# Fitting a minibinder to a BON domain protein

The binder covers a surface where a helix lies beside a strand, mixing exposed nonpolar side chains with lysines and arginines. This surface belongs to the target, a BON domain-containing protein from Nitrosomonas sp.

Target sequence: MVITTKVHEAILDESSLRPFDINVRTTKGVVELSGLVNSRDDMYKAIAIARSVSGIKFIKNDQRIPGTGDY

Starting 84-residue minibinder: DNFNFKGGNVAGLSDKEIKRFIRVSLKKVKKKYKLSNKSVDYIYQLVLTYVMEKKYFGKPLTLSEFKEFLQRPVNSVLEEEAAQ

Computed backbone of the complex, before any changes:
């Protein structure tokens, strides 16, 4: 749980990401990010912030941008 | 070398081209290690996350950096399968 909390706090500290409800789940060192964001720049900024947290083995992106179908 | 990178990195590739490149690379990995489709899809998602992150929020990966990263989730899956 420590990794999940650290990642979530790091994302919330980034002001440009605060409008989004980005969810964080961690299993065996794999962090999954989910929720709706507005752009690919926001999406991958959240991922880069998560990767800055120590102890993460891998990151799996499950975020979505409404209306694109891409992720 | 089955993949064309402009300047040795992914900077000039569309999202669709990147996804195709990863899929082609994993087809070879699947055959080499006899991985299940489930394991390949898992590795695909982790690699795609990393490659796209570097395209949009970092320094686009060189081919060498891509190959280096790819081995990490492949090794992780092989360790999990060996433990079962």
């Amino acid at each position: 749980m420590v990794i999940t909390t650290k990642v979530h706090e790091a994302i919330l500290d980034e002001s440009s990401l605060r409008p989004f409800d980005i969810n964080v789940r961690t299993t065996k060192g794999v962090v999954e990010l989910s929720g709706l964001v507005n752009s690919r720049d926001d999406m991958y900024k959240a991922i880069a912030i998560a990767r800055s947290v120590s102890g993460i083995k891998f990151i799996k992106n499950d975020q979505r941008i409404p209306g694109t179908g891409d992720y | 070398d089955n993949f064309n990178f402009k300047g040795g990195n992914v900077a000039g590739l569309s999202d669709k081209e990147i996804k195709r490149f990863i899929r082609v690379s994993l087809k070879k990995v699947k055959k080499k290690y006899k991985l299940s489709n489930k394991s390949v899809d898992y590795i695909y998602q982790l690699v795609l996350t990393y490659v796209m992150e570097k395209k949009y929020f970092g320094k686009p990966l060189t081919l060498s950096e891509f190959k280096e990263f790819l081995q990490r989730p492949v090794n992780s899956v092989l360790e999990e399968e060996a433990a079962q």

All structures and outcomes here are computed, and none is confirmed by experiment. Each step modifies the current lead, the best design so far, and its substitutions carry forward only if predicted binding improves. Residues are the binder's unless marked as the target's.

## Step 1: E53M, Y56L, R72Q, S76E

Problem: How do E53M and Y56L in helix 2 fare with R72Q and S76E in helix 3?

Solution: Predicted binding is much weaker, and no reliable pose emerges. Methionine cannot reproduce the salt bridge from E53 to target R51, a plausible cost among the four changes.

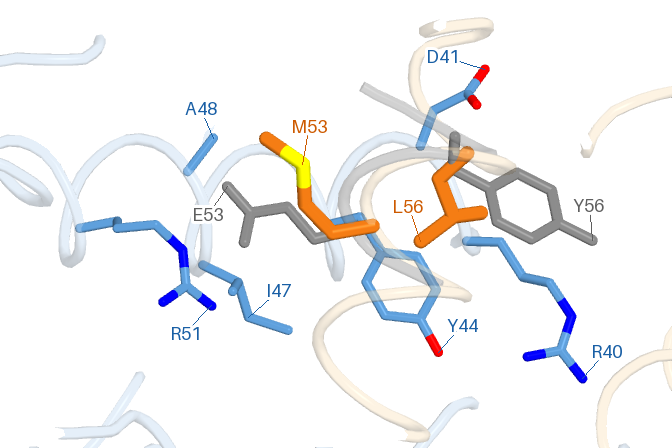
E53M and Y56L overlaid on the earlier pose, with old side chains gray, new ones orange and target residues, including Y44 and R51, blue. Throughout, dashed lines are the polar contacts of just the one model drawn; some don't hold up in repeat predictions, and the text doesn't count them.

## Step 2: Y42F, T49I

Problem: What follows from Y42F and T49I in helix 2?

Solution: The modelled interface deteriorates sharply, leaving the pose uncertain. Y42 only grazes target V30, whereas T49 nestles against target I47, I59 and N61 and hydrogen-bonds to the last one's backbone. Isoleucine, larger and lacking a hydroxyl, may fit poorly there.

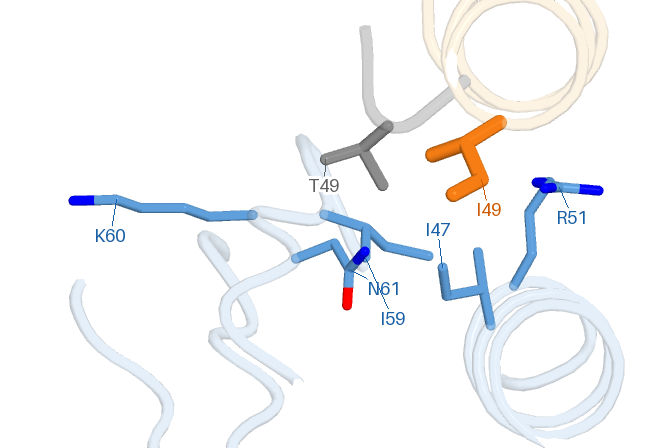
T49I beside target I47, I59 and N61.

## Step 3: L46F, Y56F

Problem: Do two phenylalanines in helix 2, L46F and Y56F, help?

Solution: The variant is predicted to bind far more weakly and cannot be placed reliably. L46 rests against target F58 and K60, where a ring may be too bulky, though losing the Y56 hydroxyl could also matter.

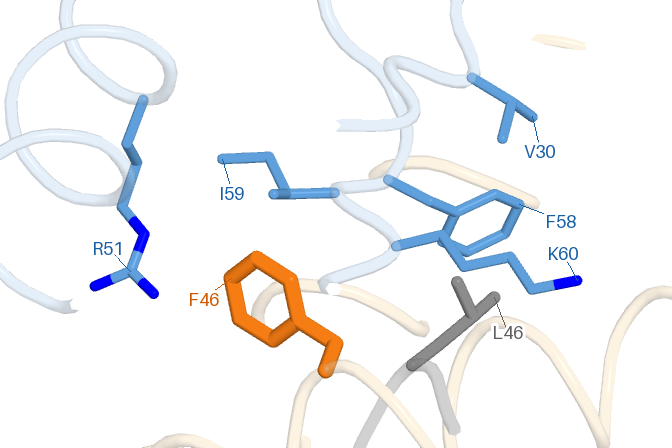
L46F beside target F58 and K60.

## Step 4: Y42D, Y56H

Problem: What happens when Y42D and Y56H replace two helix 2 tyrosines?

Solution: Predicted binding is stronger, and this becomes the current lead. H56 keeps tyrosine's packing against target R40 and Y44 and adds a hydrogen bond to target D41, while D42 makes no persistent contact. The new bond may outweigh some packing lost by Y50, E53 and F57, but neither substitution is tested alone.

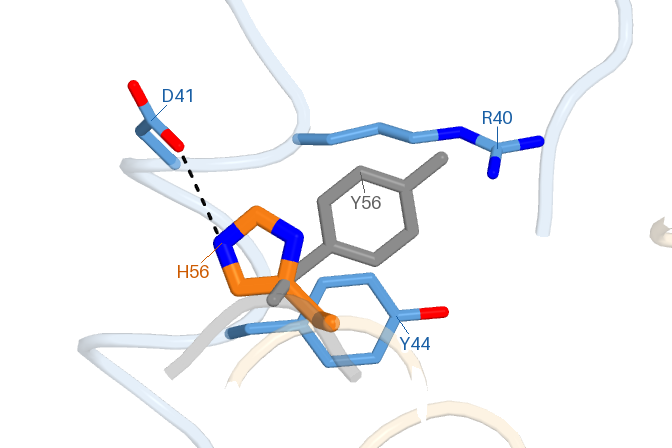
Y56H with target R40, D41 and Y44.

## Step 5: T49R, E53M

Problem: How does helix 2 respond to T49R and E53M?

Solution: The pair is predicted to weaken binding greatly, with no dependable pose. Arginine may crowd threonine's site by the target strand, and methionine again removes the charge paired with target R51.

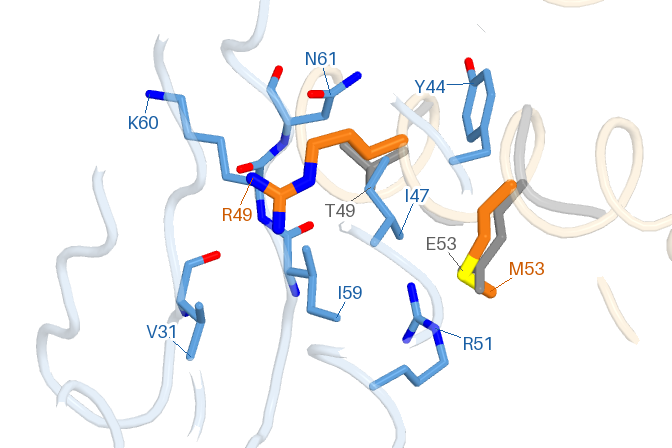
T49R and E53M overlaid on the earlier pose near target I47, R51 and N61.

## Step 6: P73K, E80D

Problem: What do P73K and E80D do in helix 3?

Solution: Predicted binding is far weaker. K73 still meets target F58, and D80, like E80, skims target K28. F69 gains packing on target F58, while R72 loses its hydrogen bond to the target K57 backbone. These modest shifts do not explain so large a decline.

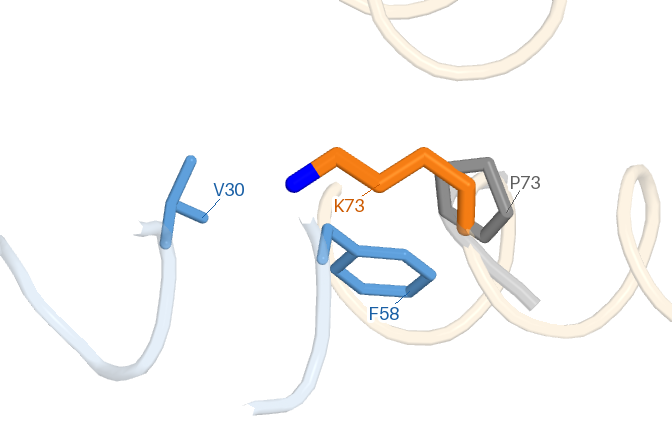
P73K near target V30 and F58.

## Step 7: L46V, T49K, H56I, R72W

Problem: Do L46V, T49K, H56I and R72W suit this surface?

Solution: The modelled interface deteriorates severely, and the binder's placement is unclear. Isoleucine cannot supply histidine's hydrogen bond to target D41, and lysine may be too long for position 49.

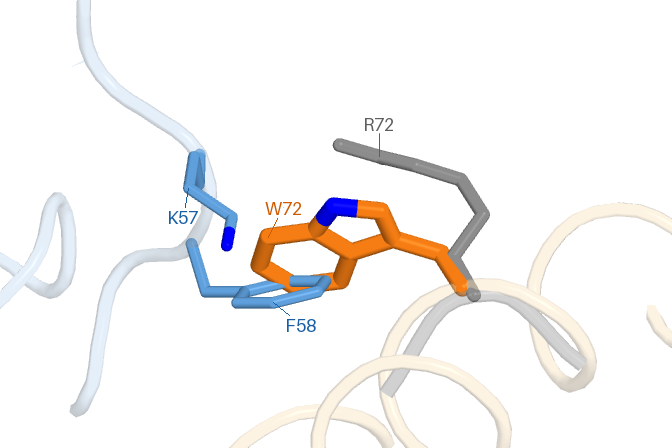
R72W overlaid on the earlier pose beside target K57 and F58.

## Step 8: M52R, S76V

Problem: What results from M52R in helix 2 and S76V in helix 3?

Solution: This design is predicted to bind more weakly. The positions keep their respective partners, target Y44 and F58. However, the D15 salt bridge to target R40, Q45 packing on target K60 and the T49 hydrogen bond disappear. R52 may repel nearby target R40.

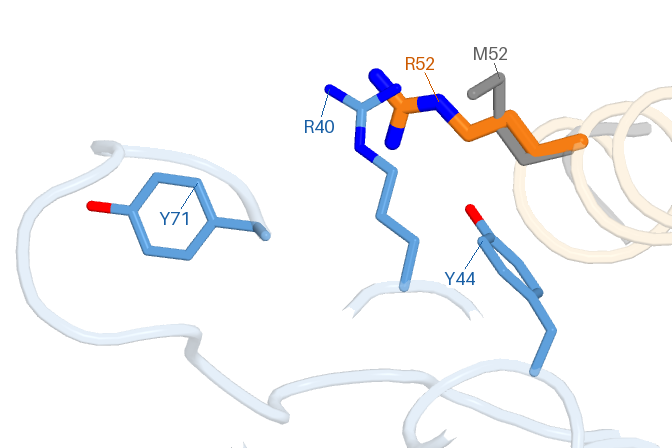
M52R among target R40, Y44 and Y71.

## Step 9: L46A, M52D, R72Q, P73A

Problem: How do the smaller side chains of L46A, M52D, R72Q and P73A fare?

Solution: Predicted binding weakens greatly. A46 no longer reaches target K60, Q72 leaves target F58, and A73 hardly meets that ring. Although V77 gains contact with it and D52 stays on target Y44, reduced nonpolar packing is a likely cost.

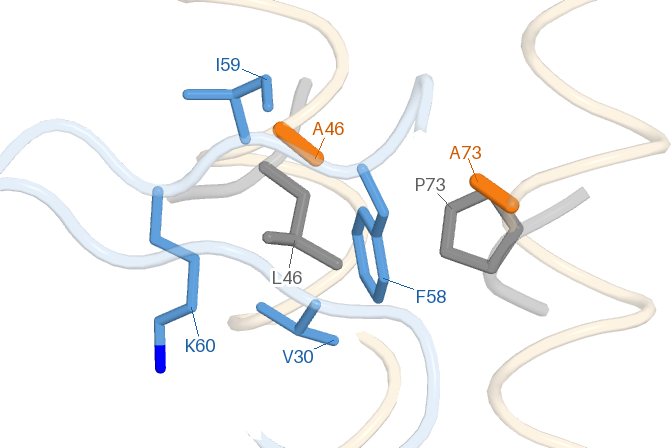
L46A and P73A around target F58 and K60.

## Step 10: Q45K, L46Q, Y50I, E80R

Problem: What is the effect of Q45K, L46Q, Y50I and E80R?

Solution: Much weaker binding is predicted. All four positions keep similar contacts and D42 gains a salt bridge to target K60, but F57 loses target A48 and R72 its hydrogen bond. Added positive charge near target lysines, or polar Q46 against target F58, may be responsible.

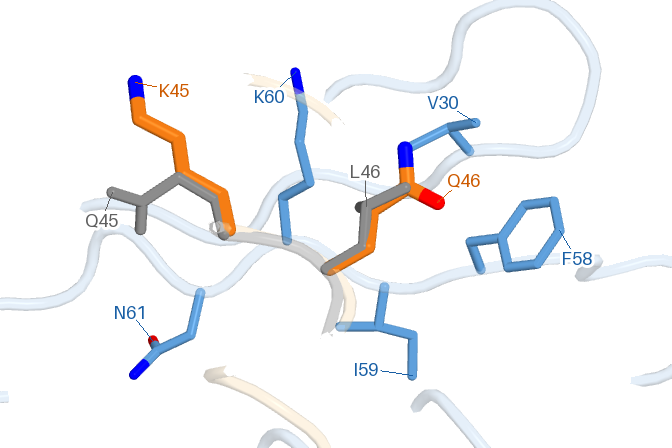
L46Q and Q45K near target F58 and K60.

## Step 11: Q45E, M52W

Problem: Does helix 2 benefit from Q45E and M52W?

Solution: The modelled interface deteriorates greatly, with no trustworthy pose. Q45 lies against target K60, where an acid looks reasonable, but tryptophan may overfill methionine's place on target Y44. Their effects cannot be separated.

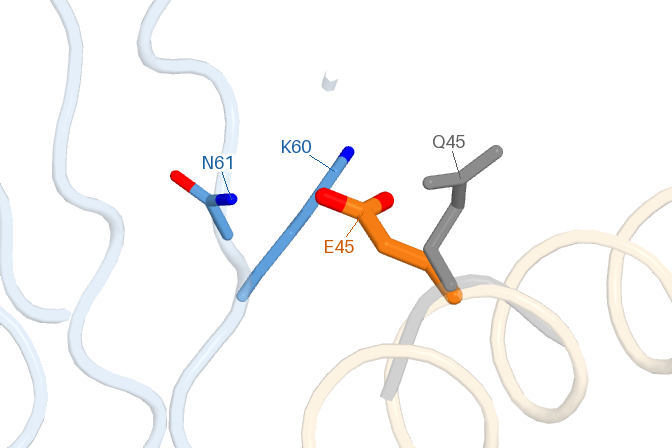
Q45E overlaid on the earlier pose beside target K60 and N61.

## Step 12: E53R, R72M

Problem: What comes of pairing E53R with R72M?

Solution: The variant is predicted to bind much more weakly, and its pose is unresolved. Reversing the charge at position 53 probably turns attraction to target R51 into repulsion.

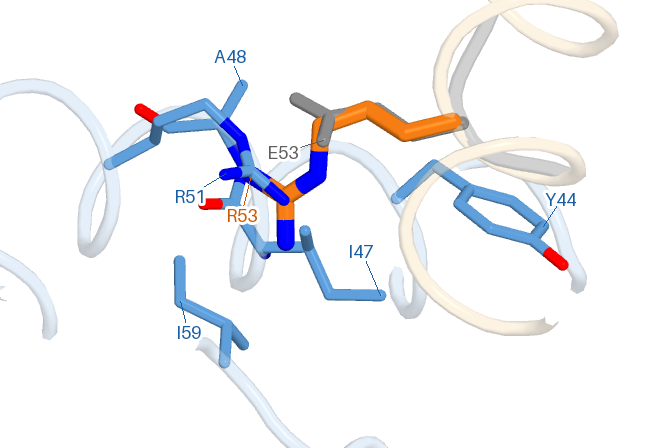
E53R overlaid on the earlier pose near target I47 and R51.

## Step 13: T49M, Y50E, M52E, H56Y

Problem: How does helix 2 take T49M, Y50E, M52E and H56Y?

Solution: Predicted binding falls steeply. E50 gains a salt bridge to target R51, and Y56 still hydrogen-bonds to target D41. Yet M49 loses target I47 and threonine's backbone bond, E52 scarcely reaches target Y44, and D15, Q45 and L46 shed contacts. The new pairing apparently cannot compensate.

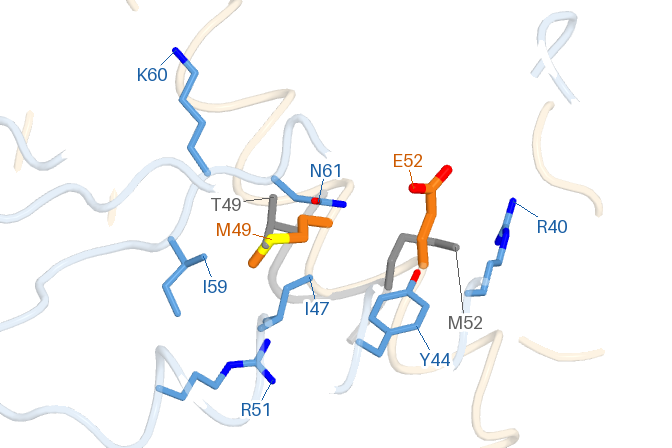
T49M and M52E with target Y44, I47 and N61.

## Step 14: Y50H, M52F, E53D, S76A

Problem: Are Y50H, M52F, E53D and S76A favorable together?

Solution: They are predicted to weaken binding sharply, leaving no credible pose. Aspartate keeps the charge of E53 but may fall short of target R51, while phenylalanine may fit target Y44 less well than flexible methionine.

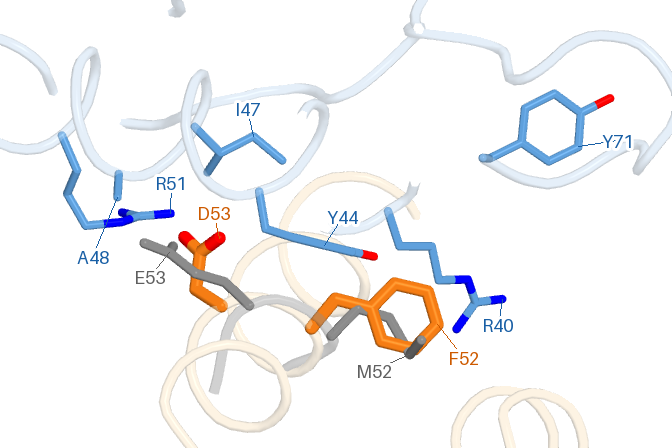
E53D and M52F overlaid on the earlier pose near target Y44 and R51.

## Step 15: G12A, D42L, L46K, P73V

Problem: What happens when the loop substitution G12A joins D42L, L46K and P73V?

Solution: Predicted binding is far weaker, and placement is uncertain. G12 and D42 have no lasting target contacts, so the likelier causes are the changes to L46 and P73, which both touch target F58. K46 could also repel target K60.

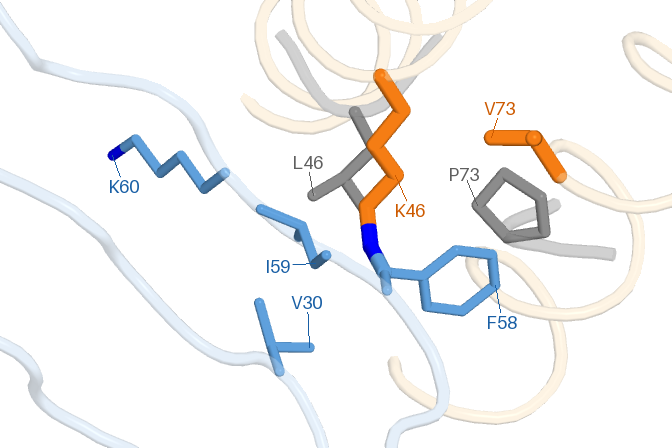
L46K and P73V near target F58 and K60.

## Step 16: L46E, E53P

Problem: What do L46E and E53P do in helix 2?

Solution: The modelled interface deteriorates severely. The pose shifts, with E46 taking over the salt bridge to target R51 and P53 touching only target Y44. T49 loses target I47 and N61. Proline may also distort the helix.

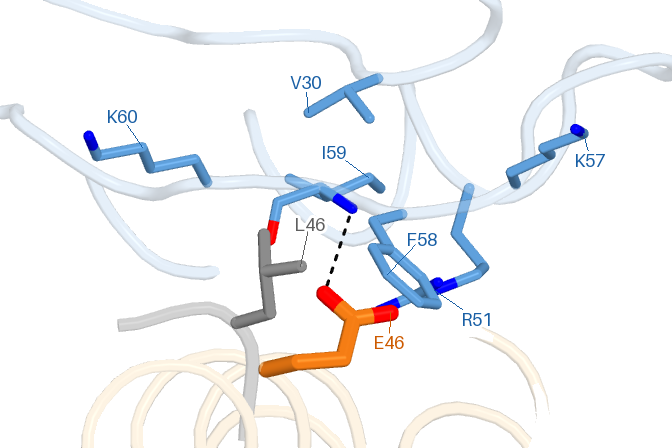
L46E with target R51, F58 and I59.

## Step 17: L46W, E53Y, F69L, E80Q

Problem: How do L46W, E53Y, F69L and E80Q fare?

Solution: The design is predicted to bind far more weakly and has no settled pose. F69 and E80 only brush the target, so crowding at position 46 and losing the acid facing target R51 are the likelier costs.

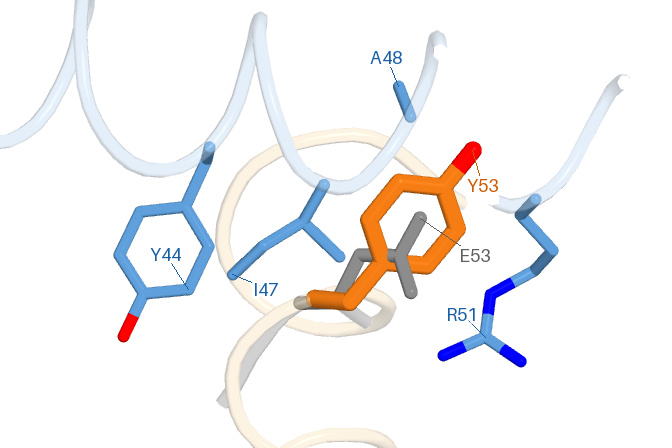
E53Y overlaid on the earlier pose near target Y44, I47 and R51.

## Step 18: G7Y, D42Y, R72E, S76F

Problem: What happens when the loop substitution G7Y joins D42Y, R72E and S76F?

Solution: The design is predicted to bind more tightly and becomes the current lead. Where serine meets only target F58, F76 spreads across target K28, V30, K57 and F58. E72 gives up arginine's hydrogen bond but stays on target F58, and its charge may suit the nearby lysines. The restored Y42 leans on target K60, while Y7 has no stable contact. Elsewhere, E80 forms a salt bridge with target K28, and L48 reaches target Y71. Broader packing plausibly helps, although no substitution is isolated.

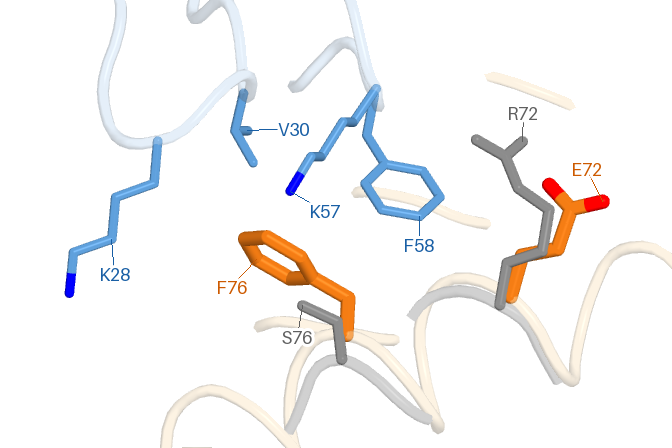
S76F and R72E with target K28, V30, K57 and F58.

## Step 19: M52Y, H56S, E72L, P73I

Problem: What follows from M52Y, H56S, E72L and P73I?

Solution: Predicted binding is much weaker, with no reliable pose. Serine is probably too short to replace histidine against target R40, D41 and Y44, and the other changes may disturb packing on target Y44 and F58.

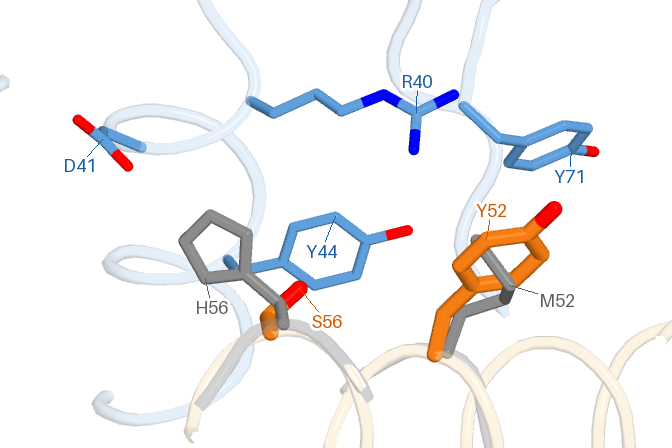
H56S and M52Y overlaid on the earlier pose near target R40, D41 and Y44.

## The resulting design

The best design comes from step 18 and differs from the start by G7Y, Y56H, R72E and S76F. Its interface is confidently modelled, and its predicted binding is stronger than the starting design's.

Final sequence: DNFNFKYGNVAGLSDKEIKRFIRVSLKKVKKKYKLSNKSVDYIYQLVLTYVMEKKHFGKPLTLSEFKEFLQEPVNFVLEEEAAQ

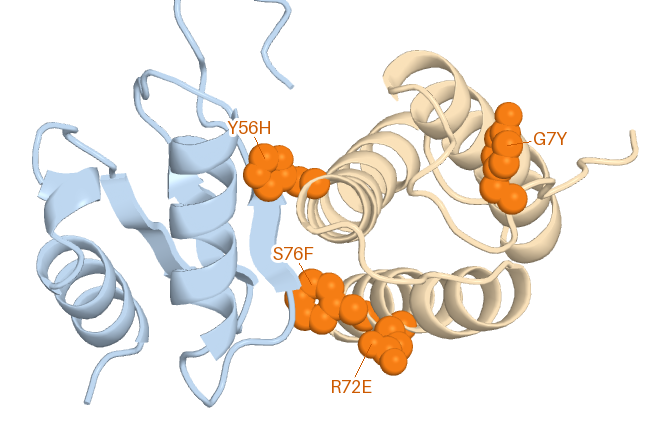
The whole final complex, with the target pale blue, the binder pale orange and side chains that differ from the start as orange spheres.

## What this target wants

Because every step combines substitutions, preferences at single positions are inferences. In helix 2, the predictions favor a medium nonpolar L46 against target F58 and K60, a small hydrogen-bonding T49 by the target strand, and a flexible M52 on target Y44. They also favor a long acid, E53, facing target R51 and a polar ring, H56, near target D41.

In helix 3, they favor compact P73 and aromatic F76 around target F58. Acids at the edges, D15 and E80, pair with target R40 and K28. Positions 42 and 72 accept quite different side chains.

The predictions argue against enlarging T49, replacing L46, M52, E53 or P73, or trading central packing for a new salt bridge.